# Mutating a minibinder against a Collinsella HPr protein

The target was an HPr family phosphocarrier protein from Collinsella, and the binder was a 73-residue minibinder.

Target sequence: MIEFSHVISDAEGLHARPVALVASAVHPWESSVTVTCRGASTSARDLMGLMGLCARRGDELAVRVEGPDEEACAAALREVFTF

Starting binder: SEAELKLLGEVVLEQVPSFLAKYRATMSSGASGAAVAKAKADLEIIKKAVREIKDDVGENPSLDEALRLLAQQ

Modelled complex:
Amino acid sequence: MIEFSHVISDAEGLHARPVALVASAVHPWESSVTVTCRGASTSARDLMGLMGLCARRGDELAVRVEGPDEEACAAALREVFTF
Amino acid sequence: SEAELKLLGEVVLEQVPSFLAKYRATMSSGASGAAVAKAKADLEIIKKAVREIKDDVGENPSLDEALRLLAQQ
């Protein structure tokens, strides 16, 4: 199990483009990836779920990666959490 | 990269059929007025989201197909 966090700096928050980038980064891996913001959680594979977090600039996203390929998956995810 | 943008469009398009299946089921099931209103609002949200992604990434056949499918509702 690997966890990391990211504080959003993008003025538009977790909008459609970063949501799509996160979902596509998770796509080739088998690990479950859970994103939590302000106590609400969703799968990183779920585009509508990520949008529904309504995360804004300054919010902290907690990312939990768990599975057989969790190390490679988490490394790939860190590359796209730049918003 | 071009490969990353291609995958992004494919991932977005992949979620459209299941969303539309849920949308159509809501519209045909005698759901509450609140559930219908939410389903219609969600459709408009995903249409706008896909258009914003396409505006950012440019030409992408998968995003074009996603928009086409969503517009048919």
């Amino acid at each position: 199990m690997i966890e990391f966090s990211h504080v959003i700096s993008d003025a538009e928050g977790l909008h459609a483009r970063p949501v799509a980038l996160v979902a596509s980064a998770v796509h080739p891996w088998e690990s479950s990836v859970t994103v939590t913001c302000r106590g609400a959680s969703t799968s990183a594979r779920d585009l509508m779920g990520l949008m529904g977090l309504c995360a804004r600039r300054g919010d902290e996203l907690a990312v939990r990666v768990e599975g057989p390929d969790e190390e490679a998956c988490a490394a790939a995810l860190r590359e796209v959490f730049t918003f | 990269s071009e490969a990353e943008l291609k995958l992004l469009g494919e991932v977005v398009l992949e979620q459209v059929p299941s969303f539309l299946a849920k949308y159509r089921a809501t519209m045909s099931s005698g759901a509450s007025g609140a559930a219908v209103a939410k389903a219609k609002a969600d459709l408009e949200i995903i249409k706008k989201a896909v258009r914003e992604i396409k505006d950012d990434v440019g030409e992408n056949p998968s995003l074009d197909e996603a928009l086409r499918l969503l517009a048919q509702q």

The target's site was mostly helical. Ala16, Ala20, Leu21, Ala23, Leu47, Met48 and Met51 offered nonpolar surface, while Arg17, Ser24, His27 and a loop bearing Arg45 and Asp46 supplied polar groups. The binder met it with helix 1 (contacts between positions 7 and 15) and helix 2 (between 42 and 56).

All structures and binding outcomes here came from computation, not experiment. Each mutant was built on and compared with the best design so far, called the baseline, and every mutation was in the binder.

## Mutant 1

Val11 to Ala, Val12 to Thr and Ile45 to Ser on the binder: predicted binding went far down against the starting baseline. Val11 had rested on target Ala23, Ser24 and His27, Val12 had met target Leu47, and Ile45 had grazed target Met48. The mutant could not be placed reliably. All three mutations removed nonpolar surface, a plausible shared cause.

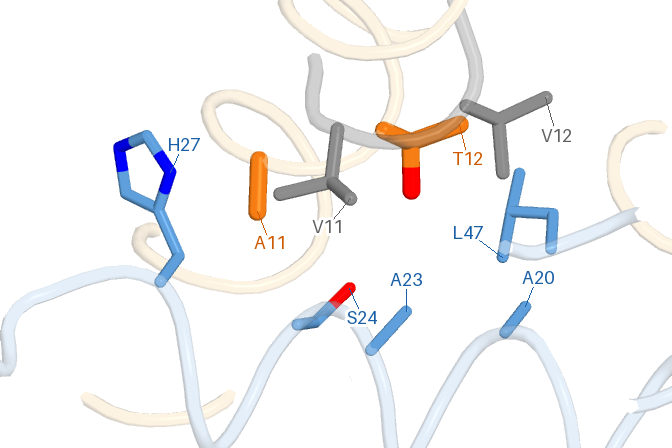
Val11 to Ala and Val12 to Thr near target Ala23, Ser24, His27 and Leu47, with old side chains gray, new ones orange and target residues blue. The close-ups each come from a single predicted structure, whose polar contacts are dashed; the description keeps to bonds found in a majority of the models.

## Mutant 2

Asp42 to Ser, Ile45 to Val and Glu52 to Asn were flagged as probably looser than the baseline in the prediction. Asp42 had leaned on target Met48, while Ile45 and Glu52 had only brushed target Met48 and Ala16, respectively. No dependable binding arrangement emerged, though shorter side chains may have left the methionine less covered.

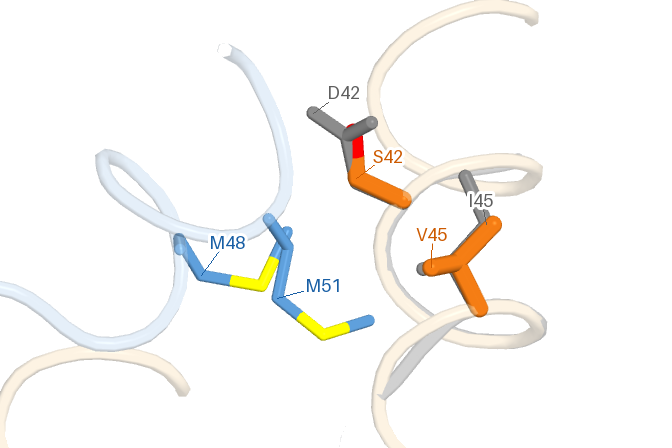
Ile45 to Val and Asp42 to Ser, overlaid on the earlier pose, near target Met48 and Met51.

## Mutant 3

With Leu7 to Gln, Val11 to Ala and Glu14 to Asp in place, modelled binding was weaker than for the baseline. All three original residues had touched target His27, Glu14 through a hydrogen bond. The new contacts were uncertain, but smaller or more polar neighbors probably enclosed that ring less well.

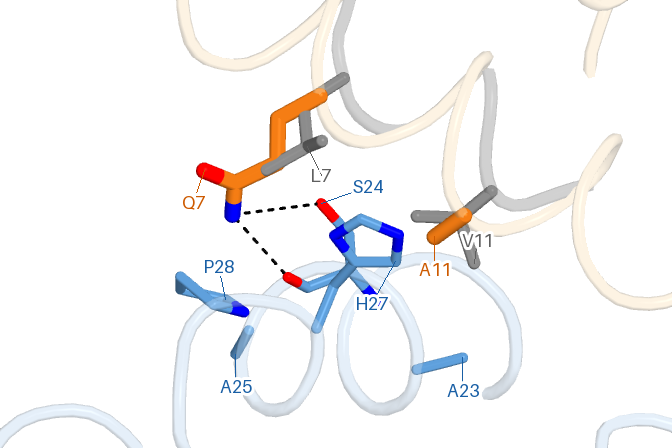
Val11 to Ala and Leu7 to Gln near target Ala23, Ser24 and His27.

## Mutant 4

Carrying Leu8 to Lys, Glu14 to Ala and Gln15 to Arg, the binder was greatly impaired in predicted binding. Leu8 had covered target Ala20 and Leu21. Glu14 had hydrogen-bonded to target His27, and Gln15 to the backbone of target Arg45 and Leu47. The mutant found no convincing placement, perhaps because burying the new charges would have been costly.

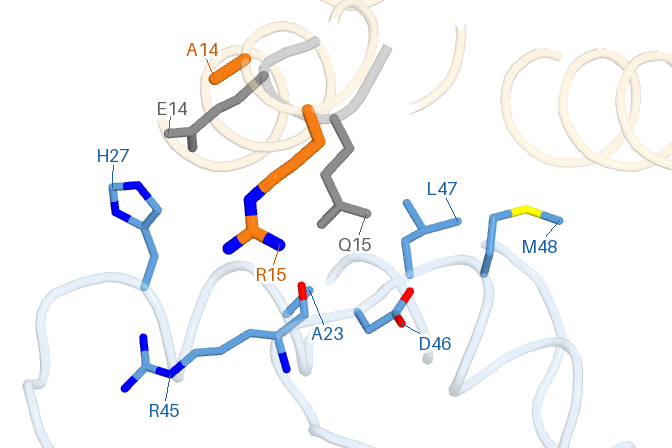
Gln15 to Arg and Glu14 to Ala, overlaid on the earlier pose, near target His27, Arg45 and Leu47.

## Mutant 5

The outcome of Glu14 to Gln was no real change in computed binding. Glutamine kept the hydrogen bond to target His27, suggesting that this contact needed no negative charge. Elsewhere, binder Ala49 lost touch with target Met51. The starting design remained the baseline.

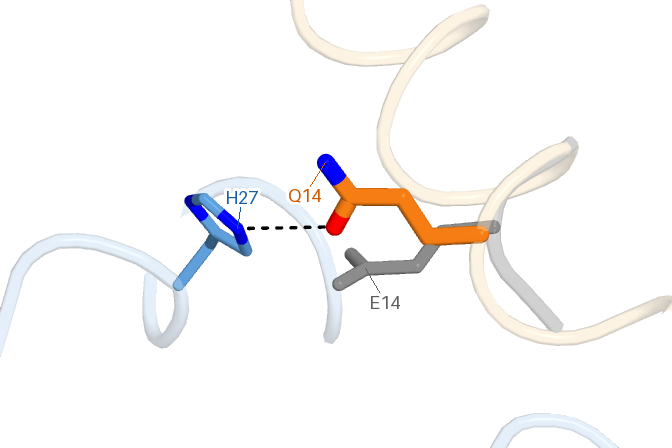
Glu14 to Gln beside target His27.

## Mutant 6

For Leu8 to Met, the predicted verdict was a greatly improved binder. Methionine lay against target Ala20 and Leu21, just as leucine had, so the contact partners alone did not explain the gain. Its flexible, unbranched chain may have followed that surface more closely. This mutant became the baseline.

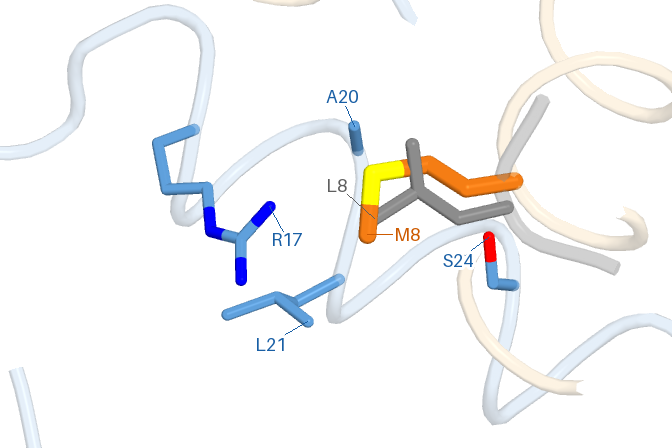
Leu8 to Met among target Arg17, Ala20, Leu21 and Ser24.

## Mutant 7

Leu7 to Ser, Gln15 to Glu and Asp56 to Gln sent predicted binding sharply down from the new baseline. Leu7 had touched target His27, and Asp56 had formed a salt bridge with target Arg17, which neutral glutamine could not reproduce. Glutamate also lacked the hydrogen-bond donor that Gln15 could offer the target backbone. Without a trustworthy model of the complex, each remained only a possible cause.

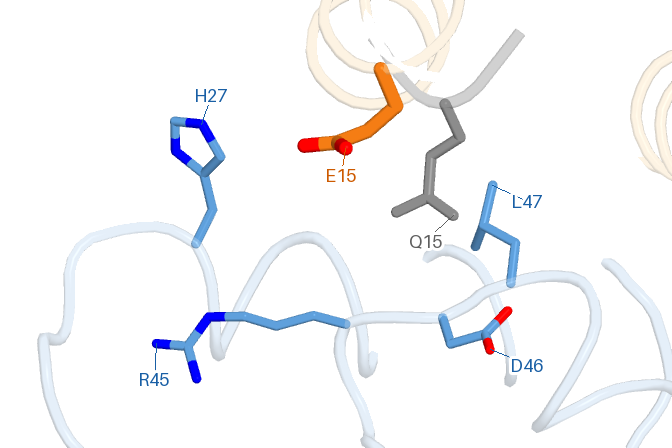
Gln15 to Glu near target Arg45, Asp46 and Leu47.

## Mutant 8

Val11 to Ala alone was flagged by the computation as probably far looser than the baseline. Valine had sat against target Ala23, Ser24 and His27, and with alanine the binder had no well-defined position. Trimming just two methyl groups was enough, suggesting that valine filled an important space.

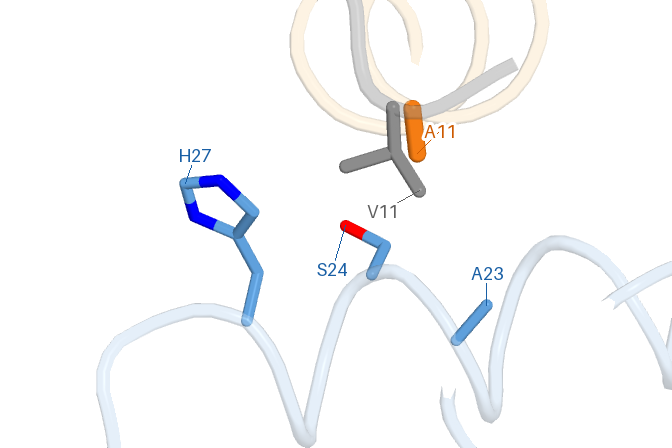
Val11 to Ala against target Ala23, Ser24 and His27.

## Mutant 9

With Leu7 to Phe, Phe19 to Tyr and Asp42 to Ser in place, expected binding was much weaker than for the baseline. Phe7 reached target Ser24 as well as His27, and Tyr19 firmed up a marginal contact with target Met48, but Ser42 let go of that methionine.

The whole binder also shifted. Its Glu4 gained target Ser24, its Met8 traded target Leu21 for Val19 and Leu47, and its Val11 left target Ala23 and His27. The new contacts apparently did not make up for those displaced.

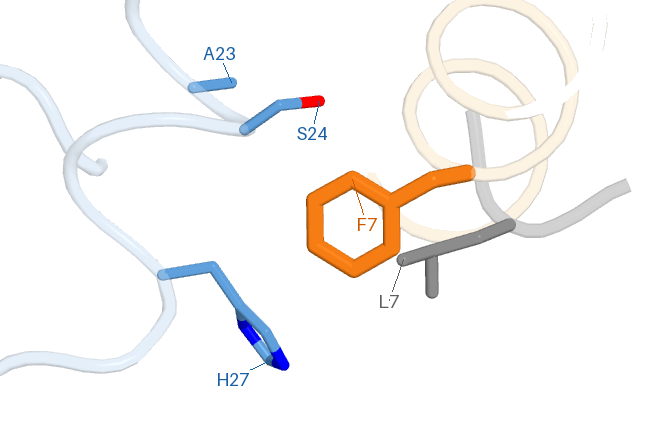
Leu7 to Phe near target Ala23, Ser24 and His27, with the old binder overlaid on the new pose.

## Mutant 10

Carrying Ile46 to Met, Ala49 to Tyr and Asp56 to Glu, the binder was severely impaired in modelled binding. Position 46 still met target Met48, and position 56 kept its salt bridge to target Arg17. Where Ala49 had touched only target Met51, tyrosine added target Ala16, Val19 and Leu47, plus a hydrogen bond to the Ala20 backbone. These contacts did not explain the loss, although the ring may have crowded the interface.

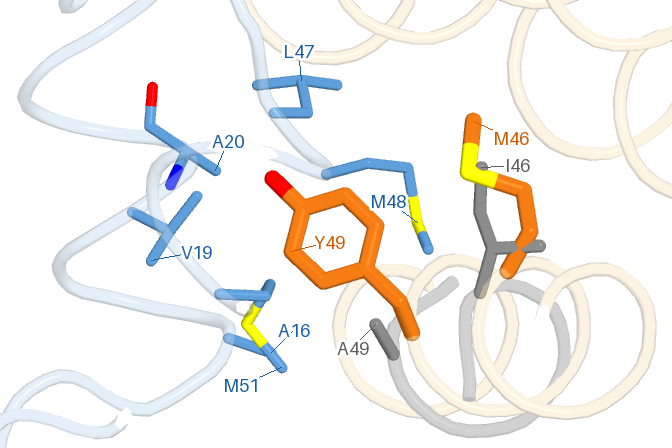
Ala49 to Tyr and Ile46 to Met near target Ala16, Val19, Ala20, Leu47, Met48 and Met51.

## Mutant 11

The outcome of Glu14 to Trp was a predicted loss of binding. Tryptophan lay against target His27 but gave up the hydrogen bond. Since glutamine had preserved that bond at no apparent cost, a polar partner seemed to suit the histidine better than aromatic bulk here.

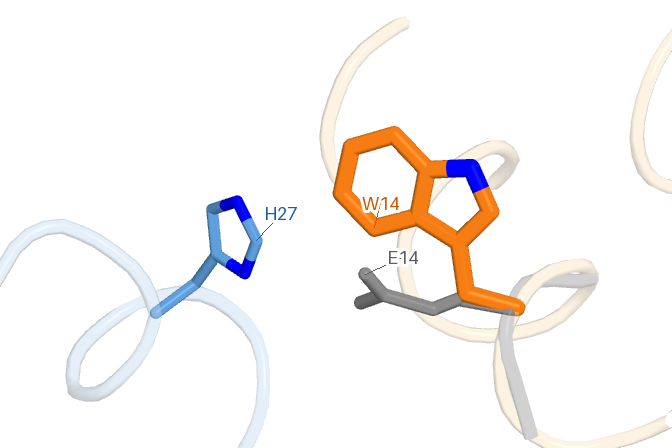
Glu14 to Trp beside target His27.

## Mutant 12

For Ile46 to Leu, the computed verdict was an improved binder. Both isomers rested on target Met48, so the gain involved no new partner. Moving the branch away from the backbone may have eased the fit or steadied helix 2, since leucine generally favors helices more. Leu46 joined Met8 in the baseline.

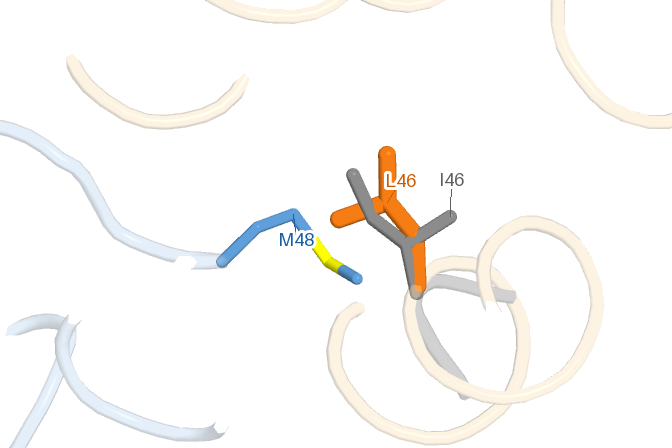
Ile46 to Leu beside target Met48.

## Mutant 13

Leu7 to Pro, Asp42 to Asn and Leu46 to Val took predicted binding far below the baseline. Leu7 had contacted target His27, and the other two target Met48, but the mutant's placement was unreliable. Proline, lacking a backbone amide hydrogen, may have disturbed helix 1, while valine may have fallen short of the methionine.

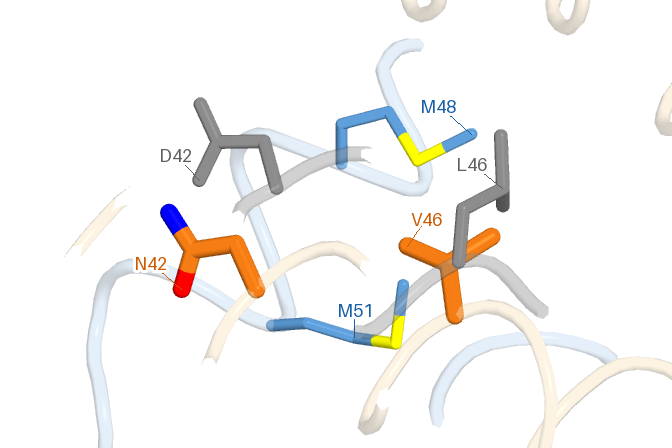
Leu46 to Val and Asp42 to Asn near target Met48 and Met51.

## Mutant 14

Gln15 to Asn, Pro17 to Lys and Ala21 to Lys were flagged as probably tighter than the baseline in the prediction. The shorter amide kept the hydrogen bonds to the backbone of target Arg45 and Leu47 and still nestled against Leu47. Binder positions 17 and 21 made no lasting target contact before or after.

Elsewhere, binder Phe19 and Ile45 lost contact with target Met48 and Met51, respectively, and binder Glu52 no longer sat near the like-charged target Glu12. Removing a helical proline may have helped, but no mutation was tested alone. All three entered the baseline.

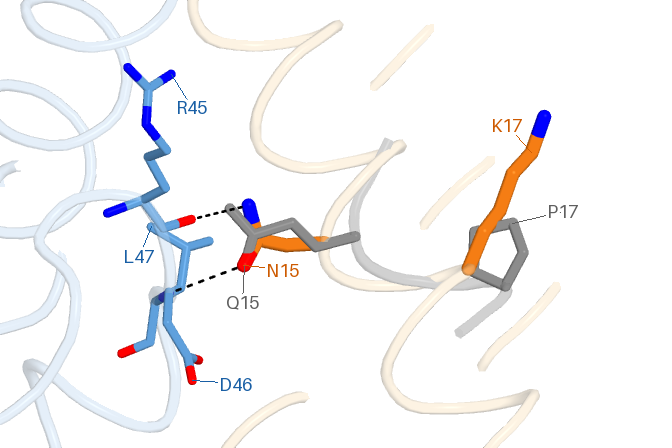
Gln15 to Asn and Pro17 to Lys, shown with target Arg45, Asp46 and Leu47.

## Mutant 15

With Leu7 to Tyr, Ala49 to Trp and Glu52 to Tyr in place, computed binding was far weaker than for the baseline. Tyr7 met target Ser24 and, along with binder Glu14, hydrogen-bonded to target His27. Trp49 spread beyond target Met51 to Ala16, Val19, Ala20 and Leu47, and Tyr52 settled on target Ala16.

However, binder Met8 lost target Leu21, binder Val12 lost target Leu47, and binder Asn15 lost its bond to target Arg45. The added bulk may have pried helix 1 out of its fit.

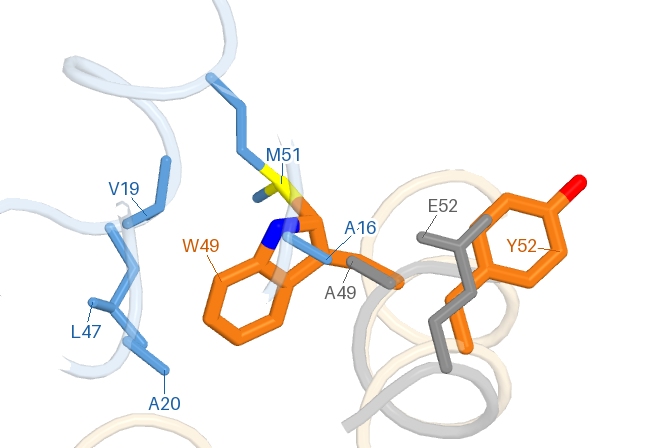
Ala49 to Trp and Glu52 to Tyr near target Ala16, Val19, Ala20, Leu47 and Met51.

## Mutant 16

Carrying Glu52 to Arg, the binder was essentially unchanged in predicted binding. Glutamate had skimmed target Ala16, whereas arginine pressed against it and formed a salt bridge with target Glu12. Binder Ile45 also regained target Met51. Exposed salt bridges often barely repay the cost of displacing water, which may explain the tie. The baseline stayed.

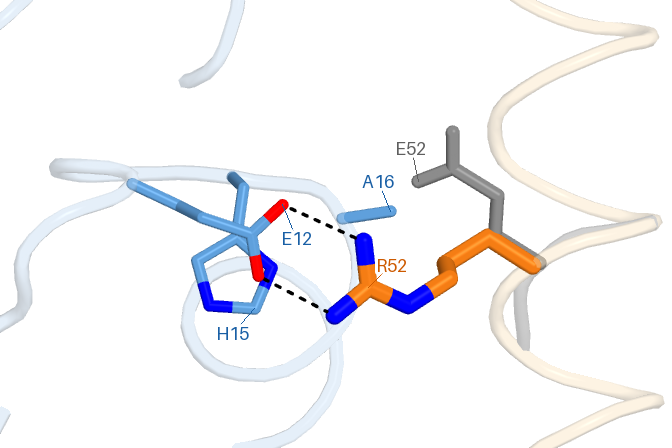
Glu52 to Arg near target Glu12, His15 and Ala16.

## Mutant 17

The outcome of Glu52 to Asp was no appreciable change in modelled binding. Aspartate, like glutamate, only grazed target Ala16, consistent with a tolerant position at the rim. The mutation was not kept.

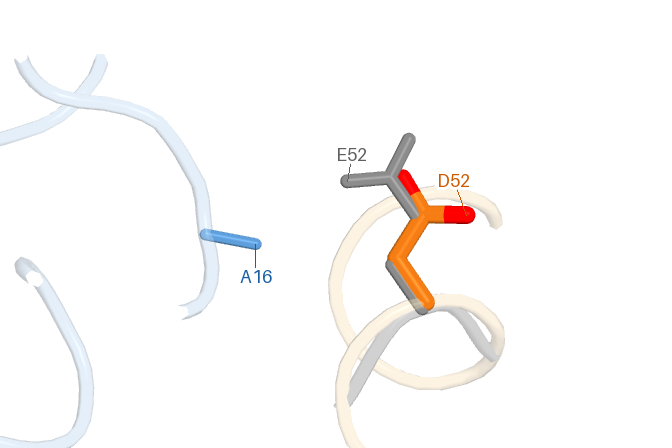
Glu52 to Asp beside target Ala16.

## The best design and what the target wanted

Mutant 14 was the best design, with far better predicted binding than the start. It carried Leu8 to Met, Gln15 to Asn, Pro17 to Lys, Ala21 to Lys and Ile46 to Leu.

Final binder: SEAELKLMGEVVLENVKSFLKKYRATMSSGASGAAVAKAKADLEILKKAVREIKDDVGENPSLDEALRLLAQQ

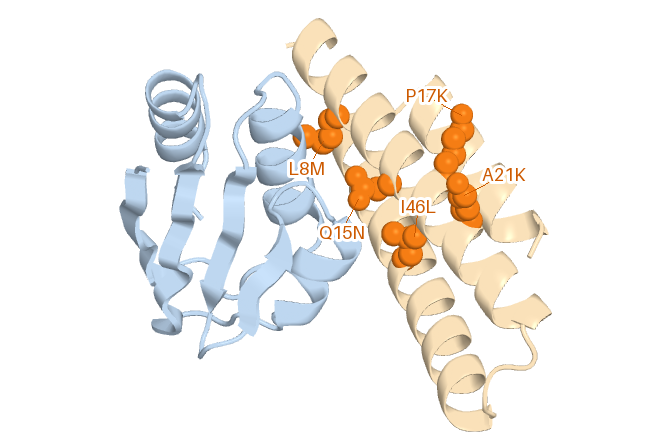
The final complex, with the target pale blue, the binder pale orange and side chains that differ from the start as orange spheres.

On helix 1, the predictions favored closely fitted nonpolar side chains, above all Met8 on target Ala20 and Leu21, and Val11 on target Ala23, Ser24 and His27. Binder Leu7 and Val12 extended that face to target His27 and Leu47, though neither was varied alone. The favored designs kept a neutral amide at 15 for the backbone of target Arg45 and Leu47, and position 14 accepted glutamate or glutamine.

On helix 2, the predictions favored leucine at 46, covering target Met48 alongside binder Asp42 and Ile45. The best design also retained a small Ala49 on target Met51, Ile53 on target Ala16 and Ala20, and an acidic Asp56 opposite target Arg17. Position 52 tolerated either charge.

The predictions argued directly against alanine at 11 and tryptophan at 14. Less certainly, because the mutations came in groups, they disfavored large aromatics at 49, charges at 8 or 15, and replacements for Leu7 or Asp42. Overall, they favored refining the fit of existing contacts over adding bulk to make new ones.